User: A phenylalanine in a target loop is the landmark of this site on TsaE, a bacterial protein involved in making the tRNA modification threonylcarbamoyladenosine. How does this 72-residue minibinder meet it?

Target: MEIKIQSLEQIHEAAREFISAMGDNTVFALYGKMGAGKTTFVKALCEELGVSDVITSPTFAIVNEYRSDEGGELIYHFDFYRIKKLSEVYDMGYEDYFYSGALCFIEWPELVEELLPGDAVKVTIEELEDGTRKIVIND

Starting binder: RRRARRRMNAEEEEQAAVLRREAERELGAVVESISLYGLVYNVRAVLESGRRVRVFIPADTAELLAEESRRQ

In silico complex, binder last:
């Protein structure tokens, strides 16, 4: 499945389309270059899922835990950019998140590729030459 | 499998203090606690809205932040 929008200003439209396409999947691995809009997209996803005070991750954090106002569902936003070794991911107890049944949006999943669930959905976000964003869901 | 919470030594307490300042600055929040599990700090904070959040920071990152703070 492919979602195209003219710019990041329309990221909430992309988030709404993505949410309608998630099905029963809970773990989403977001691939893309720095600046492609991954964090902006996750923020939009959380907001559209009913999180009222979504914050951007601190520049040094691995995971943020959010709770939706629309029923109290837990949503986890991972950013593995600063991981130096997999032992850090084990120490945080990643299995308690990936296999929890809660929504997991994972930035920089290539740094933890071998730890991703086999049924994790791969999502690619890229900026095209004309400023269009292309979001591809590789289900 | 999550590692058990462990007691912080003096250097780790300094790292936690730096993490508190940085997390409060970046989140606009009040940090309730910082715990250490293996190589990862778990920061629990309360946002202005009253909502609670948890943030995990690698110990290597905390060491770097503390070193940068001492150079300033």
């Amino acid at each position: 499945m492919e979602i195209k929008i003219q710019s990041l200003e329309q990221i909430h439209e992309a988030a709404r389309e993505f949410i309608s396409a998630m099905g029963d999947n809970t773990v989403f691995a977001l691939y893309g270059k720095m600046g492609a809009g991954k964090t902006t997209f996750v923020k939009a996803l959380c907001e559209e899922l009913g999180v009222s005070d979504v914050i951007t991750s601190p520049t040094f954090a691995i995971v943020n835990e959010y709770r939706s106002d629309e029923g109290g569902e837990l949503i986890y936003h991972f950013d593995f950019y600063r991981i130096k070794k997999l032992s850090e991911v084990y120490d945080m107890g990643y299995e308690d998140y990936f296999y929890s049944g809660a929504l997991c949006f994972i930035e920089w999943p290539e740094l933890v590729e071998e730890l991703l669930p086999g049924d994790a959905v791969k999502v690619t976000i890229e900026e095209l030459e004309d400023g269009t964003r292309k979001i591809v869901i590789n289900d | 499998r999550r590692r058990a919470r462990r007691r912080m030594n003096a250097e780790e307490e300094e790292q936690a203090a730096v993490l508190r300042r940085e997390a409060e600055r970046e989140l606009g929040a009040v940090v309730e606690s910082i715990s250490l599990y293996g190589l990862v700090y778990n920061v629990r904070a309360v946002l202005e809205s009253g909502r609670r959040v948890r943030v995990f920071i690698p110990a290597d990152t905390a060491e770097l932040l503390a070193e940068e703070s001492r150079r300033q």

Advisor: All structures and binding outcomes here are computational estimates, and none has been measured. Binder Glu22, Glu26, Ile57 and Thr61 gather around that residue, target Phe60. The binder's third strand pairs with the target backbone at Ile62, while binder Val40 lies against target Glu88, Asp91 and Met92 on a helix.

User: What does editing the binder with Phe56→Val + Pro58→Leu do?

Advisor: Both sit on the third strand. Phe56 touches target Ile62, Val63 and Tyr97, and binder Pro58 touches target Ile62 and Glu88. The variant is predicted to bind far better and becomes the best design so far. Val56 extends the backbone pairing to target Val63, and Leu58 also reaches target Arg82 and Ile83. Valine favors strands and leucine offers more hydrophobic reach, so either may contribute.

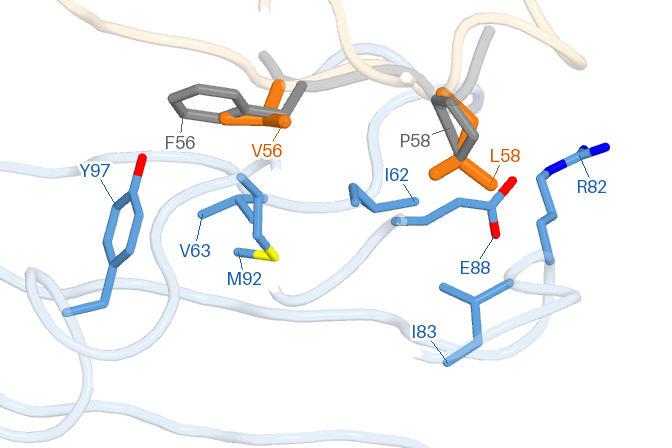
Phe56→Val + Pro58→Leu, with old side chains gray, new ones orange, and target residues including Ile62, Val63 and Ile83 blue. In every panel, a dashed line is a polar contact in that particular model; a bond that most other predictions lack is treated as absent in the text.

User: And Arg1→Gln + Glu22→Ile + Glu26→Val + Arg54→Tyr?

Advisor: Arg1's backbone bonds to target Glu95. Both glutamates, on the first helix, touch target Phe60, and Glu26 hydrogen-bonds to target Thr59. Third-strand Arg54 engages target Glu65 and Tyr97. This variant ranks worse and is dropped. Val26 keeps only target Pro58, while Tyr54 loses the salt bridge and backbone pairing with target Glu65. The lost polar contacts are a plausible cause.

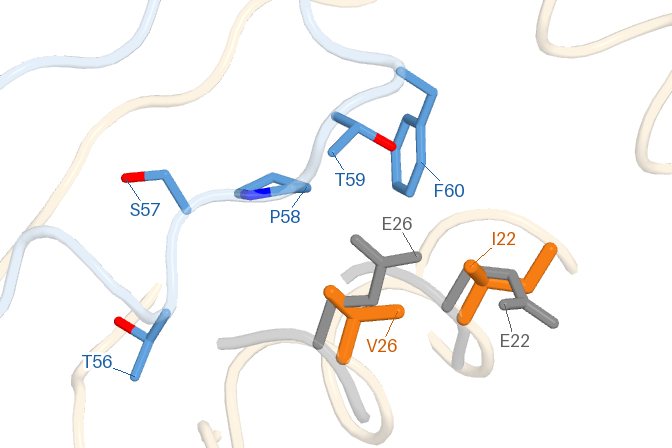
Glu26→Val + Glu22→Ile beside target Pro58, Thr59 and Phe60.

User: What about Arg52→Lys + Leu58→Gln?

Advisor: Arg52 only grazes target Glu65, whereas Leu58 nestles among target Ile62, Arg82, Ile83 and Glu88. The pair scores far below the best design so far. Lys52 changes little. Gln58 hydrogen-bonds to target Arg82 and Glu88 but leaves target Ile83, suggesting that polar bonds cannot replace hydrophobic packing here.

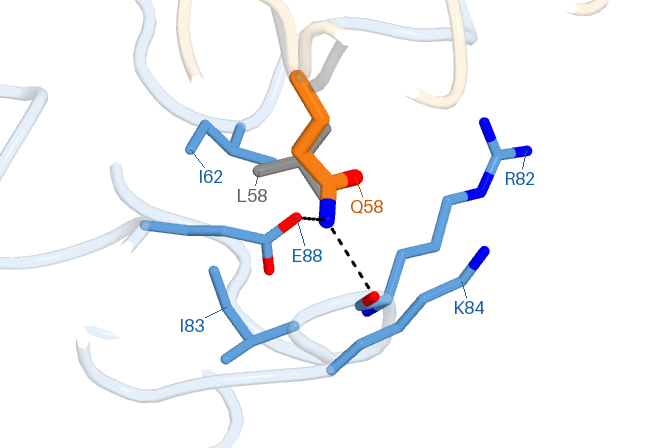
Leu58→Gln among target Ile62, Arg82, Ile83 and Glu88.

User: How does Arg1→Gln + Tyr37→His fare?

Advisor: Arg1 has its backbone bond to target Glu95, and first-strand Tyr37 skims target Asp91. The ranking is about the same, so neither edit is kept. Both replacements make only faint contact, as might be expected at the rim of an interface.

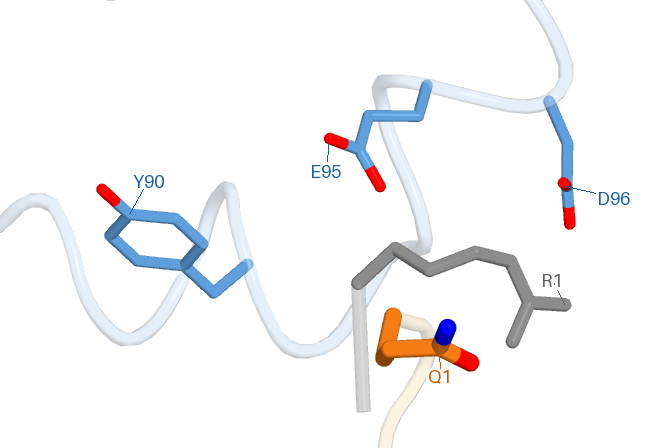
Arg1→Gln near target Tyr90, Glu95 and Asp96.

User: And Tyr37→Phe + Arg54→Tyr + Val56→Phe + Leu58→Pro?

Advisor: Tyr37 is peripheral, but Arg54, Val56 and Leu58 hold the third strand against target Glu65, Val63 and Ile62. The variant is predicted to bind far worse. Its placement on the target is too uncertain to describe contacts. It restores the starting residues at 56 and 58, which probably contributes, though Tyr54 may too.

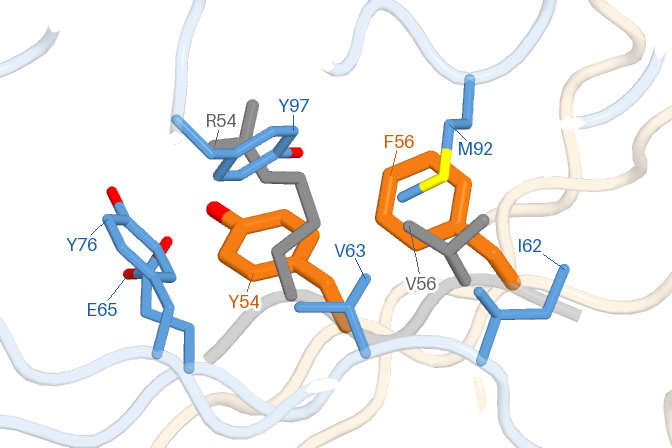
Val56→Phe + Arg54→Tyr with target Ile62, Val63, Glu65 and Tyr97.

User: What happens with Tyr37→Arg + Asn42→Phe + Val55→Ile + Ile57→Val?

Advisor: Tyr37 brushes target Asp91, and second-strand Asn42 has no lasting partner. Val55 touches target Pro58, and Ile57 touches target Phe60 and Ala61. Together the edits are expected to enhance affinity, and all carry forward. Phe42 meets target Met92 and Ile55 adds target Ala61, while Arg37 and Val57 keep their predecessors' contacts. Added hydrophobic packing is the likely gain, although no edit is isolated.

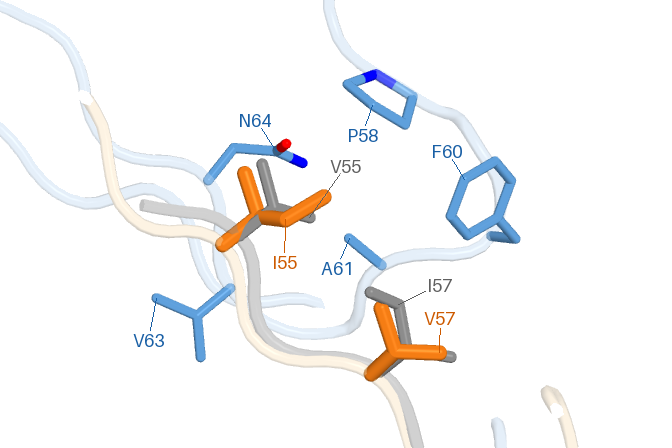
Val55→Ile + Ile57→Val beside target Pro58, Phe60 and Ala61.

User: What about Arg37→Phe + Leu47→Ile?

Advisor: Arg37 scarcely reaches target Asp91, and second-strand Leu47 is similarly loose against target Asp53. The variant ranks worse. Both replacements sit more snugly against those aspartates, but binder Arg2 and Arg3 lose salt bridges to target Asp96 and Asp91, respectively. Nonpolar contact with acidic groups may be poor compensation.

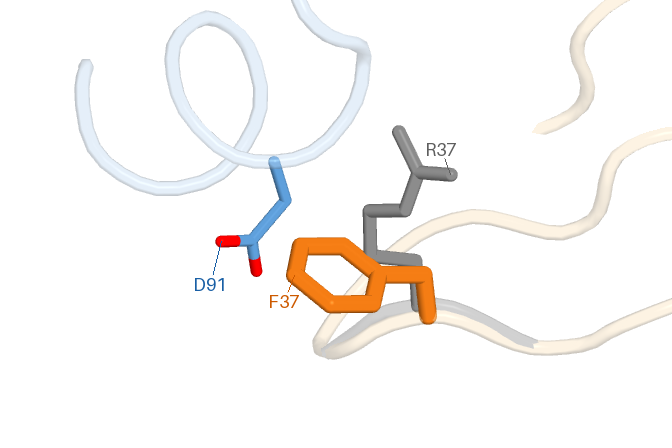
Arg37→Phe beside target Asp91.

User: And Glu22→Val + Leu27→Arg?

Advisor: From the first helix, Glu22 rests on target Phe60 and Leu27 on target Pro58. This pair is expected to reduce affinity greatly. The replacements keep those partners, but binder Glu26 loses its contacts with target Pro58, Thr59 and Phe60. Valine suits helices poorly and arginine brings charge to a nonpolar contact, so either might unsettle the helix against this loop.

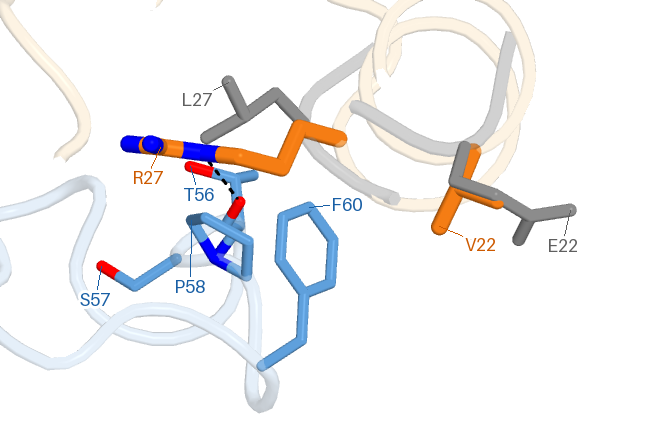
Leu27→Arg + Glu22→Val near target Pro58 and Phe60.

User: What does Val53→Thr + Ala59→Lys do?

Advisor: Third-strand Val53 lightly touches target Glu65, and second-helix Ala59 has no stable contact. The variant scores above the best design so far and replaces it. Thr53 hydrogen-bonds to the backbone of target Glu65, and nearby binder residues gain contacts with target Asp53 and Asp69. Threonine adds a hydroxyl while keeping a strand-friendly shape, which may secure this end. Lys59 finds no partner, though its charge could matter.

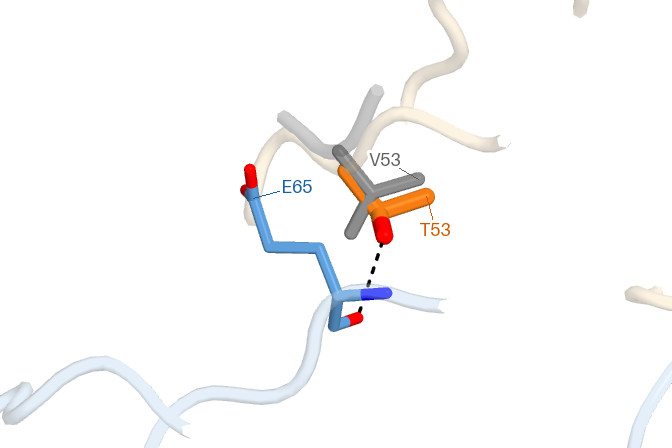
Val53→Thr beside target Glu65.

User: How about Arg54→Tyr + Val56→Tyr?

Advisor: Arg54 pairs with the backbone of target Glu65 and bonds to target Tyr97, while Val56 pairs with target Ile62 and Val63. Predicted binding is far worse. Tyr56 keeps its pairing and gains a hydrogen bond to target Tyr97, but Tyr54 merely leans on target Glu65. The rings may be too bulky for the strands to pair along their full length.

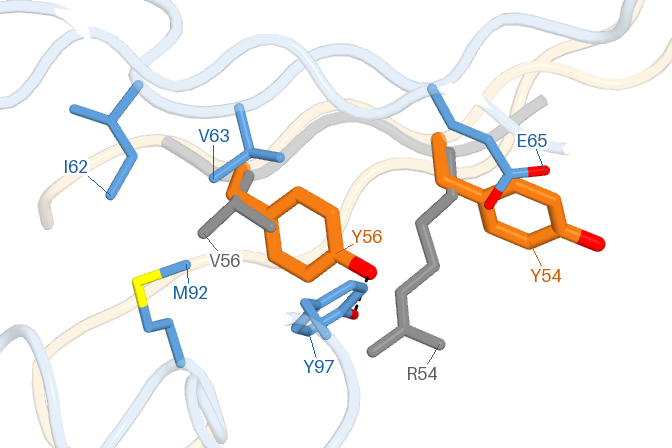
Val56→Tyr + Arg54→Tyr against target Ile62, Val63, Glu65 and Tyr97.

User: And Leu19→Ala + Ile55→Val + Val56→Met + Thr61→Ile?

Advisor: Leu19 and Thr61, on the two helices, join Ile55 around target Phe60, and Val56 lies on the target strand. The variant ranks far worse. Ala19 and Val55 give up target Phe60, although Ile61 retains it and Met56 extends to target Met92 and Tyr97. A thinner enclosure of the ring could be responsible, as could methionine's weaker preference for strands.

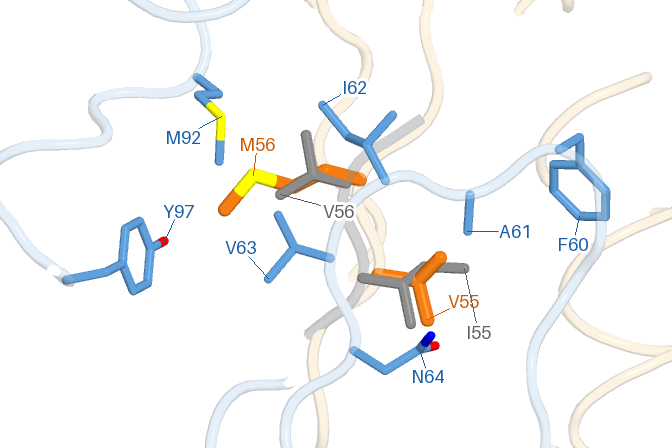
Val56→Met + Ile55→Val with target Phe60, Ala61, Met92 and Tyr97.

User: What about Gln15→Glu + Arg21→Ala?

Advisor: Neither first-helix residue keeps contact with the target. The variant scores about level and is not adopted. The replacements also stay clear of the interface, which probably explains why the charge change matters little.

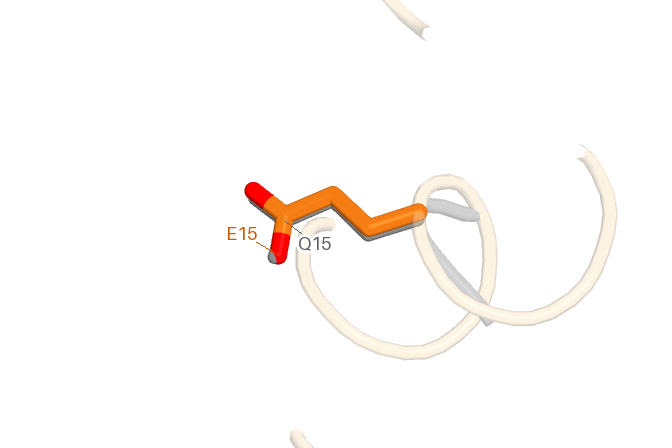
Gln15→Glu, with no target residue near enough to draw.

User: And Arg21→Ala + Leu65→Phe?

Advisor: Arg21 is off the interface, while second-helix Leu65 touches target Phe60. Predicted binding is essentially unchanged, and the edits are set aside. Phe65 touches the same ring, so pairing two aromatics appears to offer nothing beyond leucine.

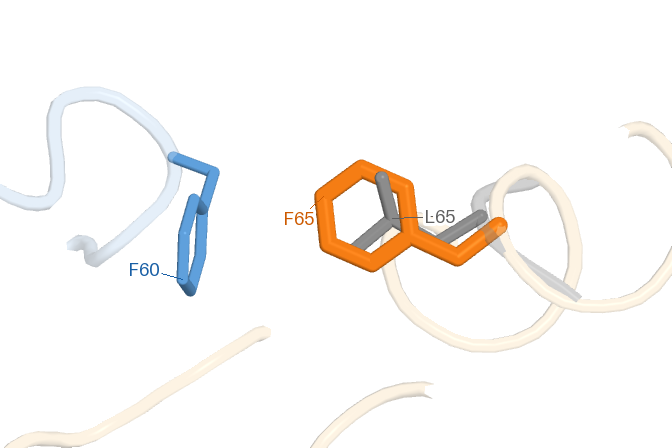
Leu65→Phe beside target Phe60.

User: How does Glu26→Leu + Arg37→Gln + Leu39→Arg + Phe42→Leu compare?

Advisor: Glu26 contacts target Thr56, Pro58, Thr59 and Phe60, and Arg37 grazes target Asp91. Loop residue Leu39 lies on target Lys85, Ser87 and Glu88, and Phe42 on target Met92. The variant ranks about the same and is not kept. Leu26 retains only target Phe60, and the packing at 39 and 42 fades, though binder Val40 gains target Glu88. The contacts do not readily explain this tolerance.

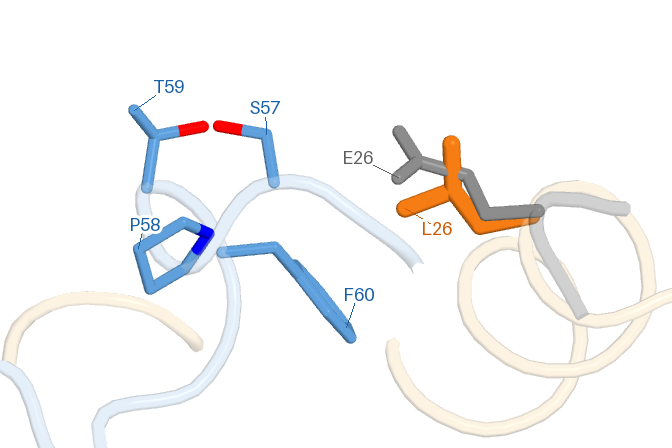
Glu26→Leu near target Pro58, Thr59 and Phe60.

User: What of Arg7→Pro + Glu11→Ala?

Advisor: Arg7 in the opening loop and Glu11 in the first helix have no regular target partners. Expected affinity hardly moves, so both stay as they are. The replacements likewise make no lasting contact, suggesting these positions contribute little directly.

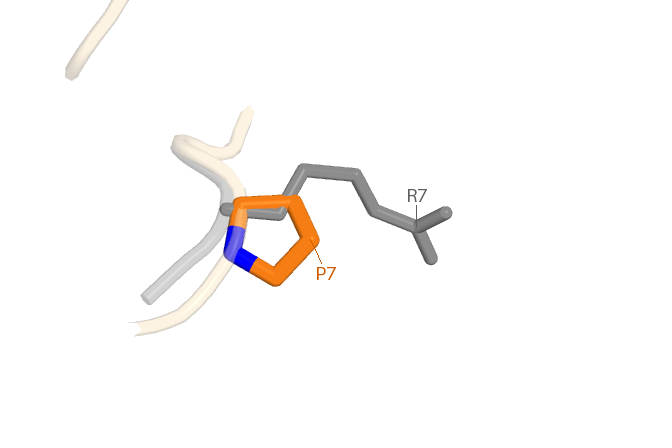
Arg7→Pro, with no target residue within drawing range.

User: And Leu36→Ile + Leu65→Phe?

Advisor: First-strand Leu36 is off the interface, and Leu65 meets target Phe60. The result is roughly a tie, leaving the best design so far in place. Phe65 keeps the ring contact. Binder Glu26 loses its bond to target Thr59, which therefore seems dispensable.

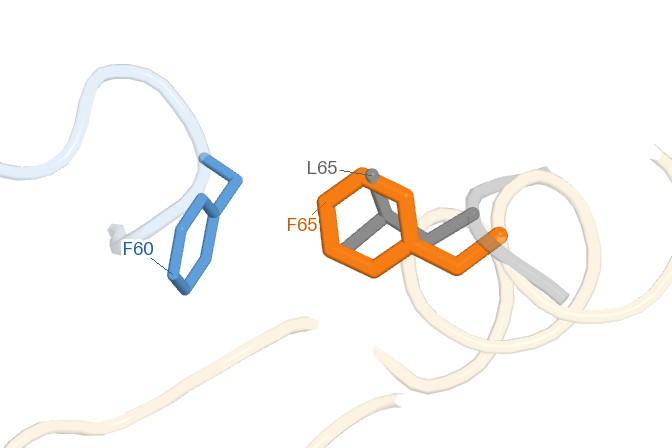
Leu65→Phe next to target Phe60.

User: What about Arg37→Lys + Leu65→Met?

Advisor: Arg37 skims target Asp91, and Leu65 borders target Phe60. This variant scores about the same and is not carried forward. Lysine preserves the charge and methionine the hydrophobic contact, so both probably do the same jobs as before.

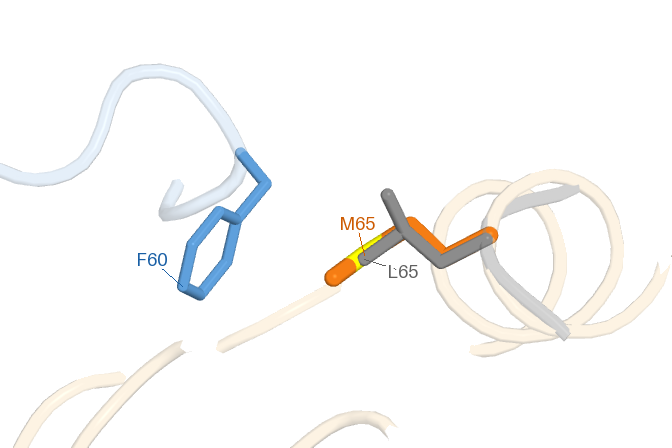
Leu65→Met beside target Phe60.

User: And Arg1→Lys + Arg2→Leu + Asp60→Gln + Leu65→Ile?

Advisor: Arg1 touches target Tyr90, Arg2 forms a salt bridge with target Asp96, and Leu65 meets target Phe60. Second-helix Asp60 bridges to target Lys84 but sits near the like charge of target Glu88. No real change in binding is predicted, and the edits are not kept. Lys1 and Leu2 disengage, Ile65 keeps the ring, and Gln60 hydrogen-bonds to target Arg82 and Glu88. Relieved repulsion may offset the lost contacts.

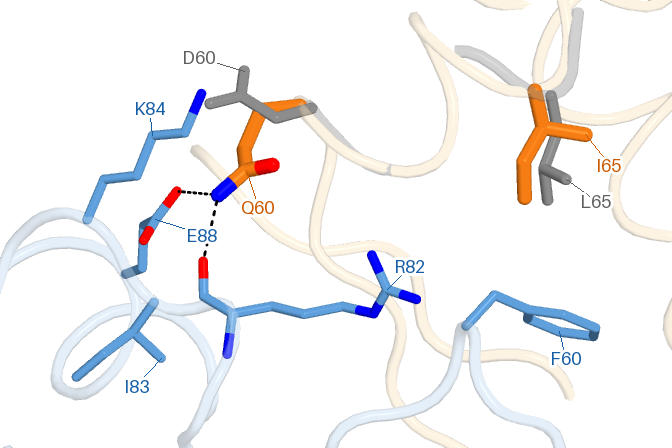
Asp60→Gln + Leu65→Ile with target Phe60, Arg82, Lys84 and Glu88.

User: How does Ser49→Asn + Val56→Ile do?

Advisor: Loop residue Ser49 hydrogen-bonds to target Asp53, and Val56 pairs with target Ile62 and Val63. The variant ranks about level and is not adopted. Asn49 loses its bond, while Ile56 keeps the pairing and reaches target Met92 and Tyr97. Isoleucine branches at the beta carbon like valine, which may be why its extra size is tolerated.

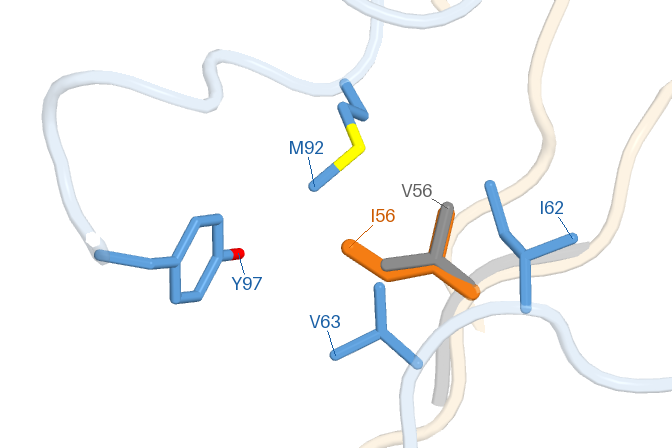
Val56→Ile among target Ile62, Val63, Met92 and Tyr97.

User: Which design is best overall?

Advisor: The best carries Tyr37→Arg + Asn42→Phe + Val53→Thr + Val55→Ile + Phe56→Val + Ile57→Val + Pro58→Leu + Ala59→Lys. It is predicted to bind far better than the start, with a confidently modelled interface.

Final binder: RRRARRRMNAEEEEQAAVLRREAERELGAVVESISLRGLVYFVRAVLESGRRTRIVVLKDTAELLAEESRRQ

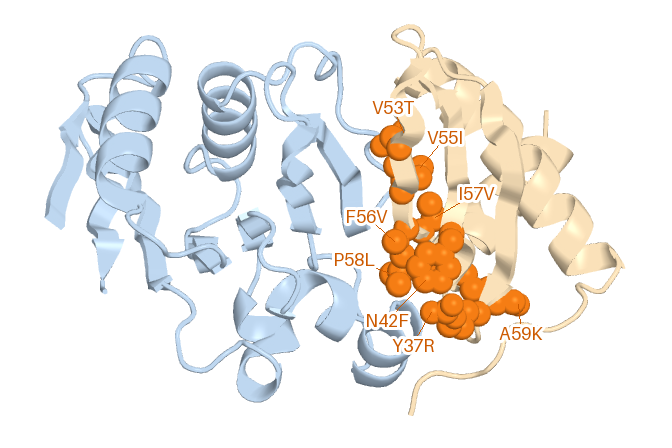
The final complex, with the target pale blue, the binder pale orange and side chains that differ from the start as orange spheres.

User: What does this target want from a binder?

Advisor: The predictions favor a binder strand paired with target Ile62, Val63 and Glu65. Along it, they favor valine or isoleucine at 56, leucine at 58 to reach target Ile83, and arginine at 54. Thr53 and Ile55 belong to improved variants, although grouped edits leave individual credit uncertain.

They also favor enclosing target Phe60 with binder positions 19, 22, 55, 57, 61 and 65, the last of which accepts several hydrophobic side chains, and keeping binder Leu27 against target Pro58. The binder's N-terminus and positions 39 and 42, facing the target's helical region, appear more forgiving.

The changes to avoid are those found in lower-ranked combinations: aromatics or methionine at 56, glutamine or proline at 58, tyrosine at 54, valine at 22 with arginine at 27, and smaller side chains at 19 and 55. In these predictions, an added hydrogen bond does not rescue a variant that gives up strand pairing or central hydrophobic packing.